Q: The target is a protein SlyX homolog from Oceanisphaera, with this sequence: MNEDIIHRLEQLETRLSFQDDTIEQLNQEMTALGAETTRLKAQLSLMVKKLKELQPGEVANQTEETPPPHY

The starting design is a 93-residue minibinder: NPLLDAVRAVAERAGRVVILGAISRQIRRIARELRRTMRALRRIVAAGGDEREARRLIRRAQRLIDQLDALVALAQMTKRYKRAHGLPPNNNQ

The two are predicted to dock like this:
């Protein structure tokens, strides 16, 4: 087999090895971010519920509060 | 409004994770194609086979590696994004 082809294969093998290490590190980080995202989504759901409770203006029968959009 | 700011910050973080997931799936697809190409190339080289086919596979592998490099760089940049308000980038990889 041509020496140029063998040399190019060796160069490709080296690049592949470095890429494999970097991709594995990214995969591990994505797993950790997935767990963090699940926690944040739960926190977001609670925050949205609190905002909806404030926006409807429903209180146990009037606080003199007007129902403005920024309420 | 501190509560609305917190909701926005959480939504932006979740959005980045969704984008990173899409990039990761594309990385996996291209990496599988590259592994197939490298296996075929190794077989031809080991057998002393057709040099024209070996050079074709080399060019394909080079293109796939360049695509992976670009996707990895995009993922790293997306992961490290900070708002333009003076916070240092997070280098935890």
């Amino acid at each position: 087999m041509n020496e140029d082809i063998i040399h190019r294969l060796e160069q490709l093998e080296t690049r592949l090895s470095f890429q494999d290490d970097t991709i594995e590190q990214l995969n591990q980080e994505m797993t950790a971010l997935g767990a963090e995202t699940t926690r944040l989504k739960a926190q977001l759901s609670l925050m949205v519920k609190k905002l909806k409770e404030l926006q409807p203006g429903e209180v146990a029968n009037q606080t003199e509060e007007t129902p403005p959009p920024h309420y | 409004n501190p509560l609305l700011d917190a909701v926005r910050a959480v939504a932006e973080r979740a959005g980045r994770v969704v984008i990173l997931g899409a990039i990761s799936r594309q990385i996996r697809r291209i990496a599988r194609e590259l592994r197939r190409t490298m296996r075929a190339l190794r077989r031809i080289v080991a057998a002393g086979g057709d040099e024209r086919e070996a050079r074709r596979l080399i060019r394909r592998a080079q293109r796939l590696i360049d695509q992976l490099d670009a996707l990895v760089a995009l993922a790293q940049m997306t992961k490290r994004y900070k708002r333009a308000h003076g916070l240092p980038p997070n280098n935890n990889q």

Where do they meet?

A: Two binder helices lie along a helical stretch of the target. They cover a nonpolar stripe running from target Ile5 to Leu51, bordered by polar residues such as Glu13, Arg15, Gln19 and Asp20. Every structure and binding outcome here is a computed prediction rather than a measurement.

Q: Binder Arg13, in the first helix, rests against target Leu40. Does R13P leave predicted binding unchanged?

A: No, predicted binding goes down, and the starting design remains the incumbent, the best so far. The variant cannot be placed reliably on the target. Proline lacks the backbone hydrogen that helical hydrogen bonding needs, so it probably disrupts the helix.

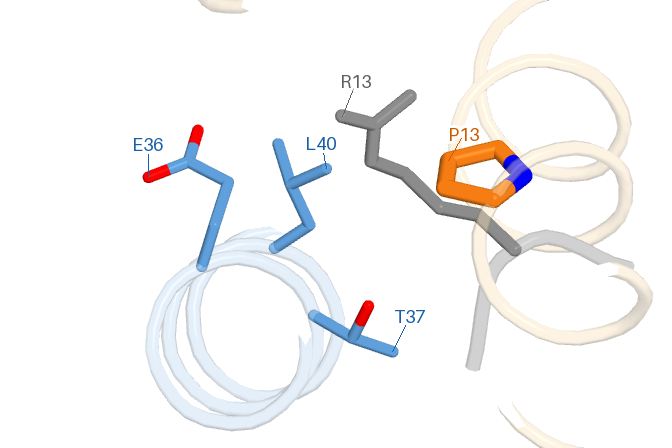
R13P, with the old side chain gray, the new one orange, and target Glu36, Thr37 and Leu40 blue. Only one of the repeated predictions is pictured each time, with dashes for its possible hydrogen bonds; the discussion ignores those that don't recur across predictions.

Q: In the second helix, binder Ile65 touches target Arg15 and Gln19, with a backbone hydrogen bond to the latter. Is I65F predicted to bind more strongly, more weakly or the same?

A: More strongly, so it becomes the incumbent. Phe65 still touches both residues and adds target Leu12 and Leu16, though the hydrogen bond is absent. Its longer reach likely covers more of the nonpolar stripe.

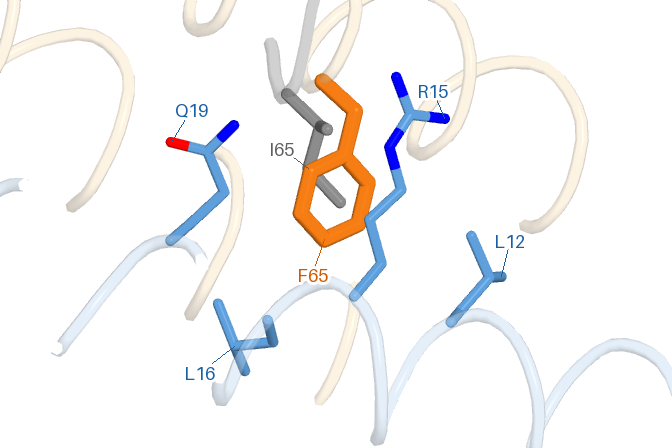
I65F beside target Leu12, Arg15, Leu16 and Gln19.

Q: Nearby, binder Ala61 sits against target Leu12. Would you estimate that A61G improves, impairs or maintains binding?

A: It is predicted to impair binding, so Ala61 stays. No dependable model of the complex emerges. Glycine removes the methyl group and makes the backbone more flexible, and either could be responsible.

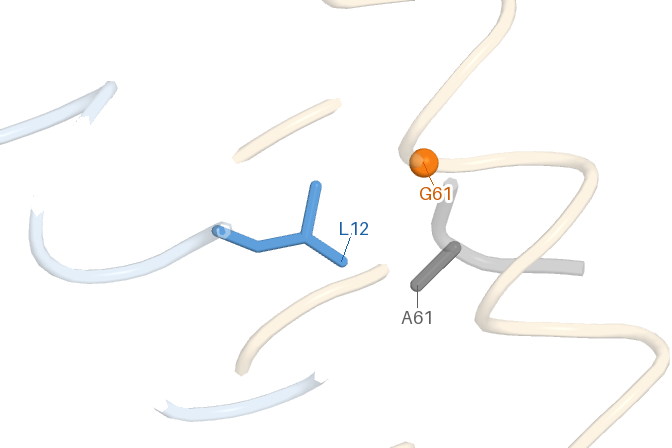
A61G opposite target Leu12.

Q: Binder Val45, near the end of the first helix, contacts target Met1 and Leu9. Should V45L count as a downgrade from the incumbent?

A: Yes, a large predicted downgrade, and it is dropped. The binding arrangement becomes uncertain. Leucine branches farther from the backbone than valine, and that shape may fit this spot poorly.

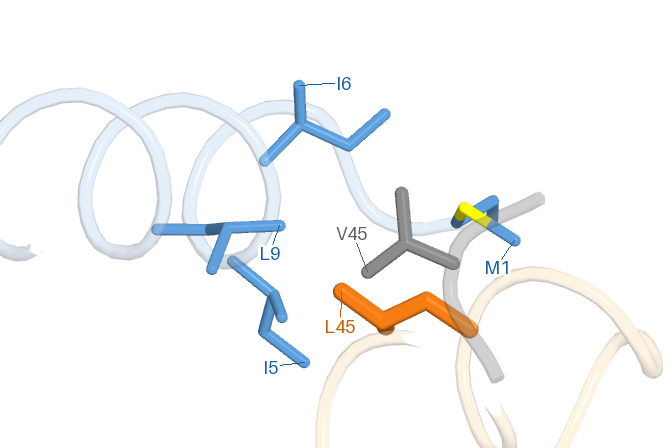
V45L among target Met1, Ile5, Ile6 and Leu9.

Q: Binder Arg55, in the second helix, forms a salt bridge with target Asp4 and touches Ile5, but lies near the positive Arg8. What is the expected effect of R55F?

A: Essentially none, so Arg55 stays. Phe55 keeps only the Ile5 contact, while binder Glu51 gains packing against target Asn2. Losing an attraction and a repulsion together may roughly cancel out.

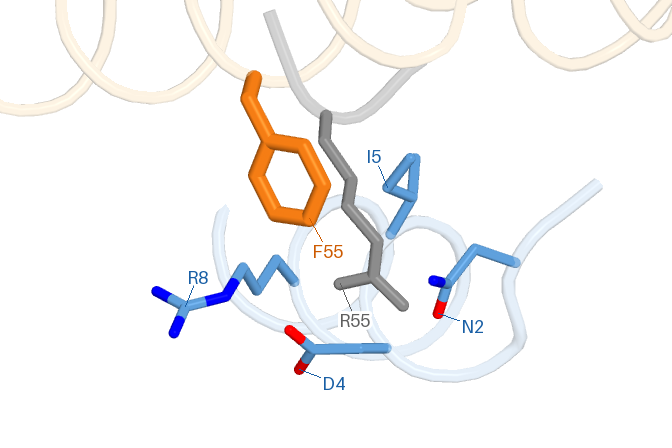
R55F near target Asn2, Asp4, Ile5 and Arg8.

Q: Back at binder Ala61, against target Leu12, does A61F leave predicted binding unchanged?

A: No, predicted binding falls sharply, and the incumbent stands. There is no trustworthy arrangement to inspect, but the ring is probably too bulky. Since glycine also fares worse, the position seems to suit a small, helix-friendly residue.

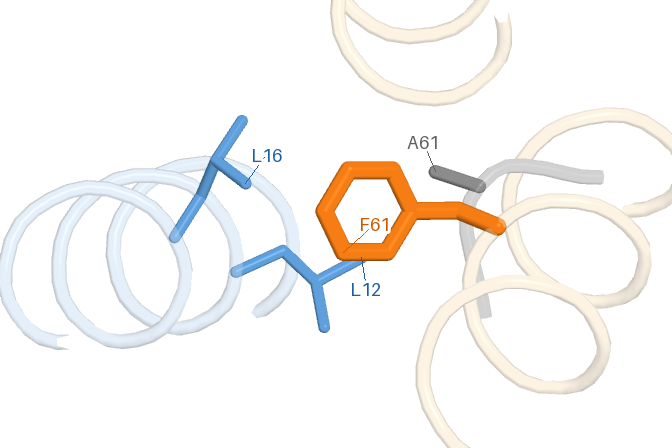
A61F facing target Leu12 and Leu16.

Q: In the incumbent, binder Arg13 lies against target Glu36, Thr37 and Leu40. How would you class R13S: stronger, weaker or no change?

A: A stronger binder in the prediction, and the new incumbent. Ser13 touches Thr37 and hydrogen-bonds to it, while binder Ala9 now meets target Leu40. Removing the long, charged arginine may let the helix settle better, with the hydrogen bond possibly contributing.

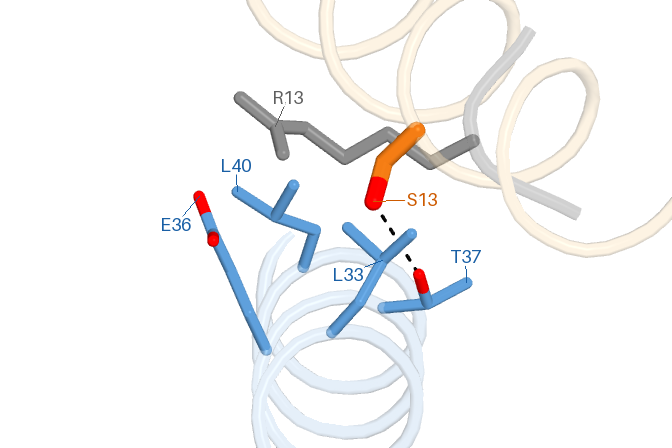
R13S alongside target Leu33, Glu36, Thr37 and Leu40.

Q: Binder Lys79, late in the second helix, leans on target Glu29 and forms a salt bridge with it. Is K79M likely to improve, impair or maintain binding?

A: It is predicted to improve binding and is carried forward. Met79 gives up the salt bridge but contacts target Leu26, Glu29 and Met30. Binder Ser24 also picks up target Met30, while binder Val72 loses Leu26. An uncharged side chain probably suits this largely nonpolar patch better.

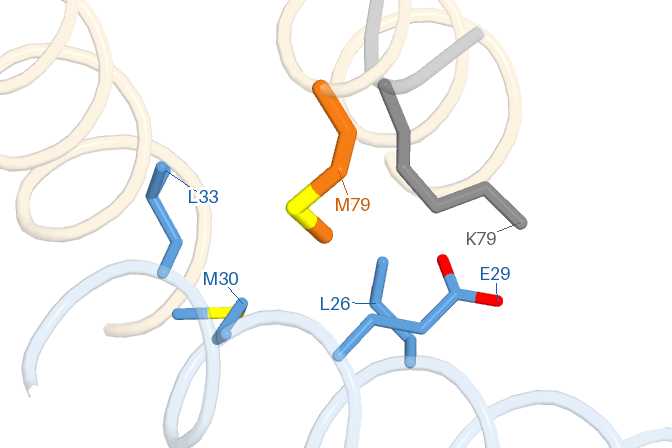
K79M with target Leu26, Glu29, Met30 and Leu33.

Q: Binder Leu34, in the first helix, touches target Leu16. Is L34R a downgrade?

A: No, it is a predicted upgrade and becomes the incumbent. Arg34 keeps Leu16, hydrogen-bonds to target Gln19 and forms a salt bridge with Asp20. The backbone of binder Phe65 also bonds to Gln19, though binder Ala61, Leu68 and Met79 lose target Leu12, Ile23 and Leu26, respectively. Arginine seems to suit the stripe's edge, where its stem can cover leucine while its tip reaches polar partners.

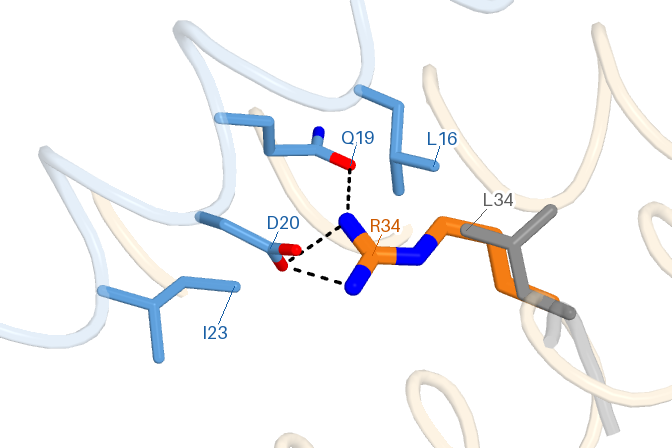
L34R next to target Leu16, Gln19, Asp20 and Ile23.

Q: Binder Ser13 touches and hydrogen-bonds to target Thr37. What should I expect from S13F?

A: About the same predicted binding, so Ser13 stays. Phe13 trades the hydrogen bond for contact with target Leu33, Glu36, Thr37 and Leu40. Broader packing may compensate, or the earlier gain may have come mostly from removing arginine.

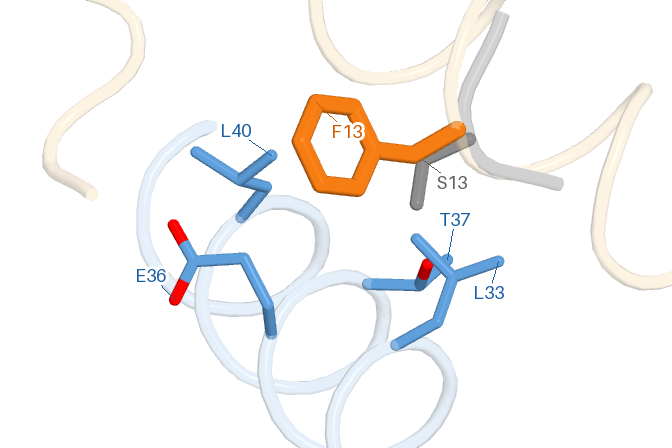
S13F beside target Leu33, Glu36, Thr37 and Leu40.

Q: Binder Arg42, in the first helix, makes a salt bridge with target Glu13. Does R42E leave modelled binding unchanged?

A: Yes, roughly unchanged, and the incumbent is kept. Glu42 puts a negative charge near Glu13 but also touches target Leu9. The salt bridge may contribute little, or the new contact may offset its loss.

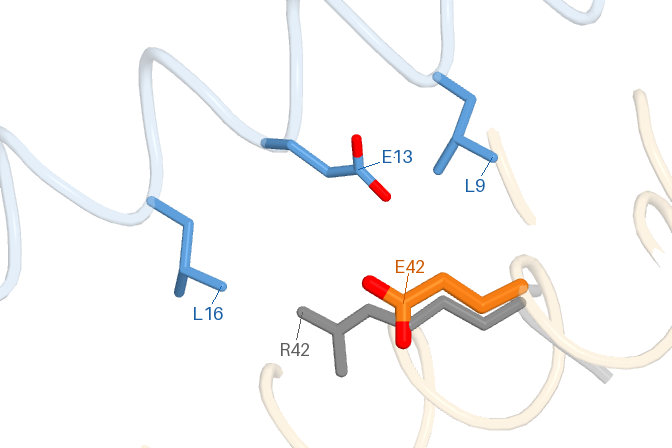
R42E near target Leu9, Glu13 and Leu16.

Q: Binder Phe65 covers target Leu12, Arg15, Leu16 and Gln19. Where does F65M fall: stronger, weaker or no change?

A: No real change is predicted, so Phe65 stays. Met65 keeps those partners and the backbone hydrogen bond to Gln19, and binder Ala61 regains target Leu12. Reaching the leucines appears to matter more than having an aromatic ring.

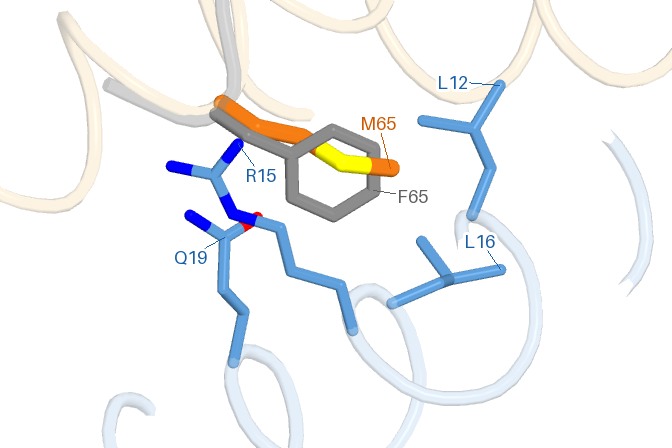
F65M opposite target Leu12, Arg15, Leu16 and Gln19.

Q: Binder Val45 now contacts just target Leu9. Would V45I improve, impair or maintain binding?

A: It is expected to maintain binding and is not adopted. Ile45 reaches target Met1 and Ile5 as well as Leu9, to no clear benefit. Isoleucine is the same size as leucine but branches next to the backbone, like valine, which suggests that leucine's problem is shape.

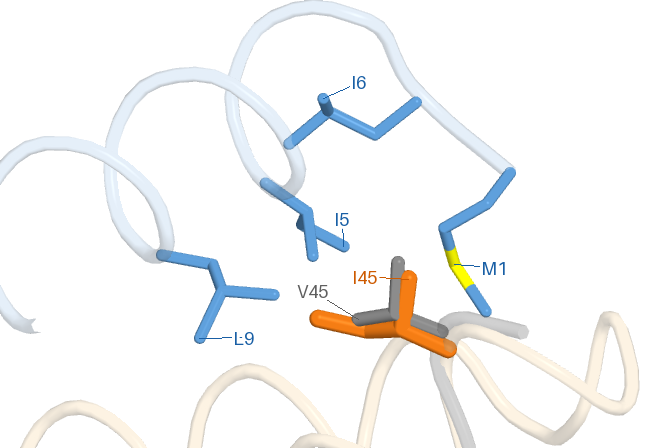
V45I with target Met1, Ile5, Ile6 and Leu9.

Q: Returning to binder Arg42 and its salt bridge with target Glu13, should R42N be considered a downgrade?

A: No, it is predicted to be a lateral move, and Arg42 remains. Asn42 hydrogen-bonds to Glu13 and touches target Leu9. Positive, negative and neutral residues fare alike here, so charge seems not to be decisive.

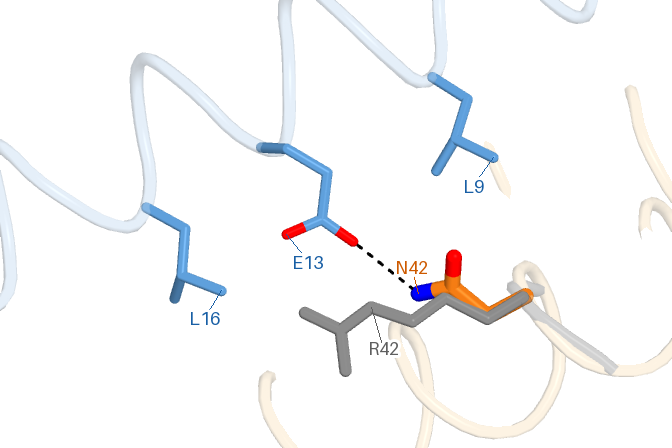
R42N alongside target Leu9, Glu13 and Leu16.

Q: Its neighbour, binder Leu41, rests on target Leu9. What effect is L41I expected to have?

A: Little or none, so Leu41 stays. Ile41 still meets Leu9, although binder Ile58 loses touch with target Ile5. Either nonpolar shape appears adequate here.

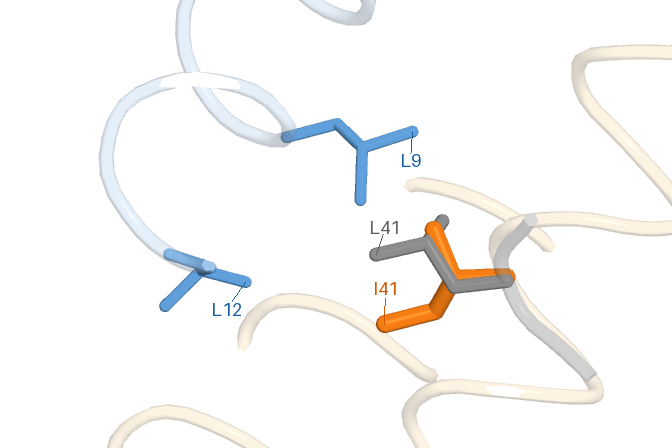
L41I facing target Leu9 and Leu12.

Q: Binder Gly49, in the loop between the helices, only grazes target Met1. Does G49Y leave predicted binding as it is?

A: Yes, essentially, and Gly49 is retained. Tyr49 also just brushes Met1, so the ring probably finds little target surface to cover.

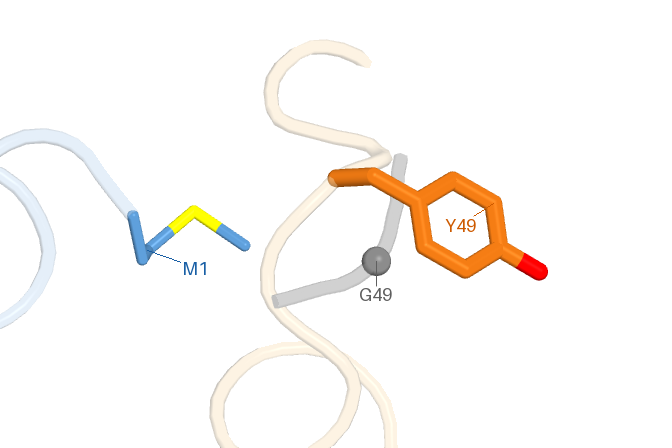
G49Y near target Met1.

Q: In the incumbent, binder Met79 contacts target Glu29, Met30 and Leu33. Is M79I modelled as stronger, weaker or no different?

A: About the same, so Met79 stays. Ile79 touches only Glu29, and the contacts do not explain why that costs so little. Perhaps replacing lysine with a nonpolar residue matters more than methionine's particular partners.

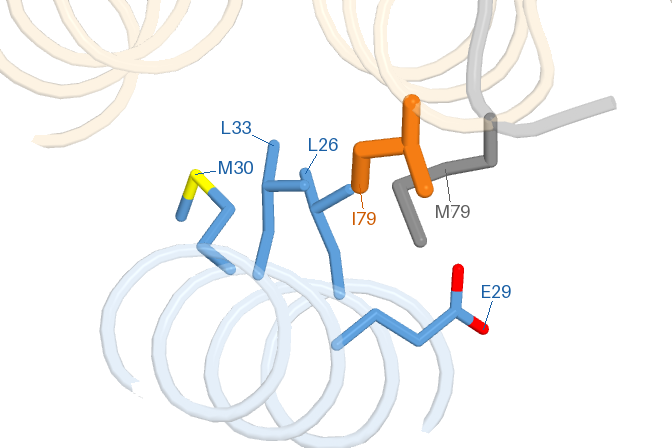
M79I beside target Leu26, Glu29, Met30 and Leu33.

Q: Binder Val10, early in the first helix, sits against target Leu40, Lys41 and Leu44. Do you estimate that V10Q improves, impairs or maintains binding?

A: It is predicted to maintain binding, so Val10 stays. Gln10 touches the same residues, and its carbon stem may stand in for valine.

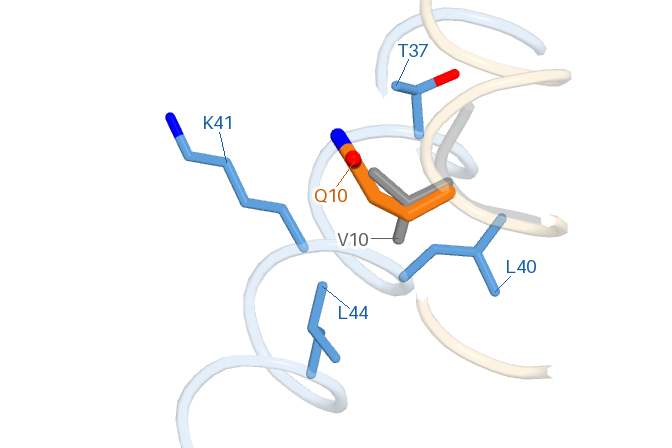
V10Q among target Thr37, Leu40, Lys41 and Leu44.

Q: Which design is best overall?

A: The one carrying R13S/L34R/I65F/K79M. It is predicted to bind far better than the start, with a confidently modelled interface. Its sequence is: NPLLDAVRAVAESAGRVVILGAISRQIRRIARERRRTMRALRRIVAAGGDEREARRLIRRAQRLFDQLDALVALAQMTMRYKRAHGLPPNNNQ

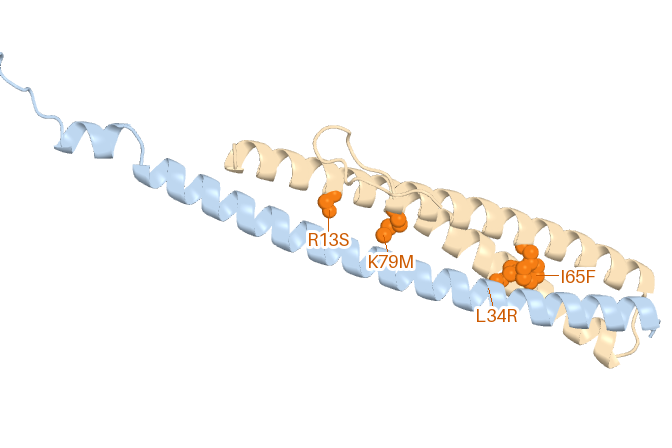
The whole final complex, with the target pale blue, the binder pale orange and the side chains of R13S/L34R/I65F/K79M as orange spheres.

Q: What does this target want from a binder?

A: The predictions favor nonpolar cover along its whole stripe. Binder Leu3, Val7 and Val10 cover target Leu40 to Leu51, and binder Val17, Leu20 and Ile27 take the middle. Binder Met38, Leu41, Val45 and Ile58 cover target Ile5 to Leu12. Along the edge, binder Asp66 and Asp69 pair with target Arg15. Most of these positions are not varied, so their roles rest on modelled contacts alone.

Among the binder positions that are varied, the predictions favor a far-reaching nonpolar residue at 65, either phenylalanine or methionine, and an arginine at 34 that spans target Leu16, Gln19 and Asp20. They prefer methionine or isoleucine to lysine at 79, and serine or phenylalanine to arginine at 13. The changes at 10, 41, 42, 49 and 55 make little difference, so an extra contact or a salt bridge does not guarantee a predicted gain.

They argue against proline at binder position 13, against either glycine or a bulky ring in place of Ala61, and against leucine at 45, where valine or isoleucine fits.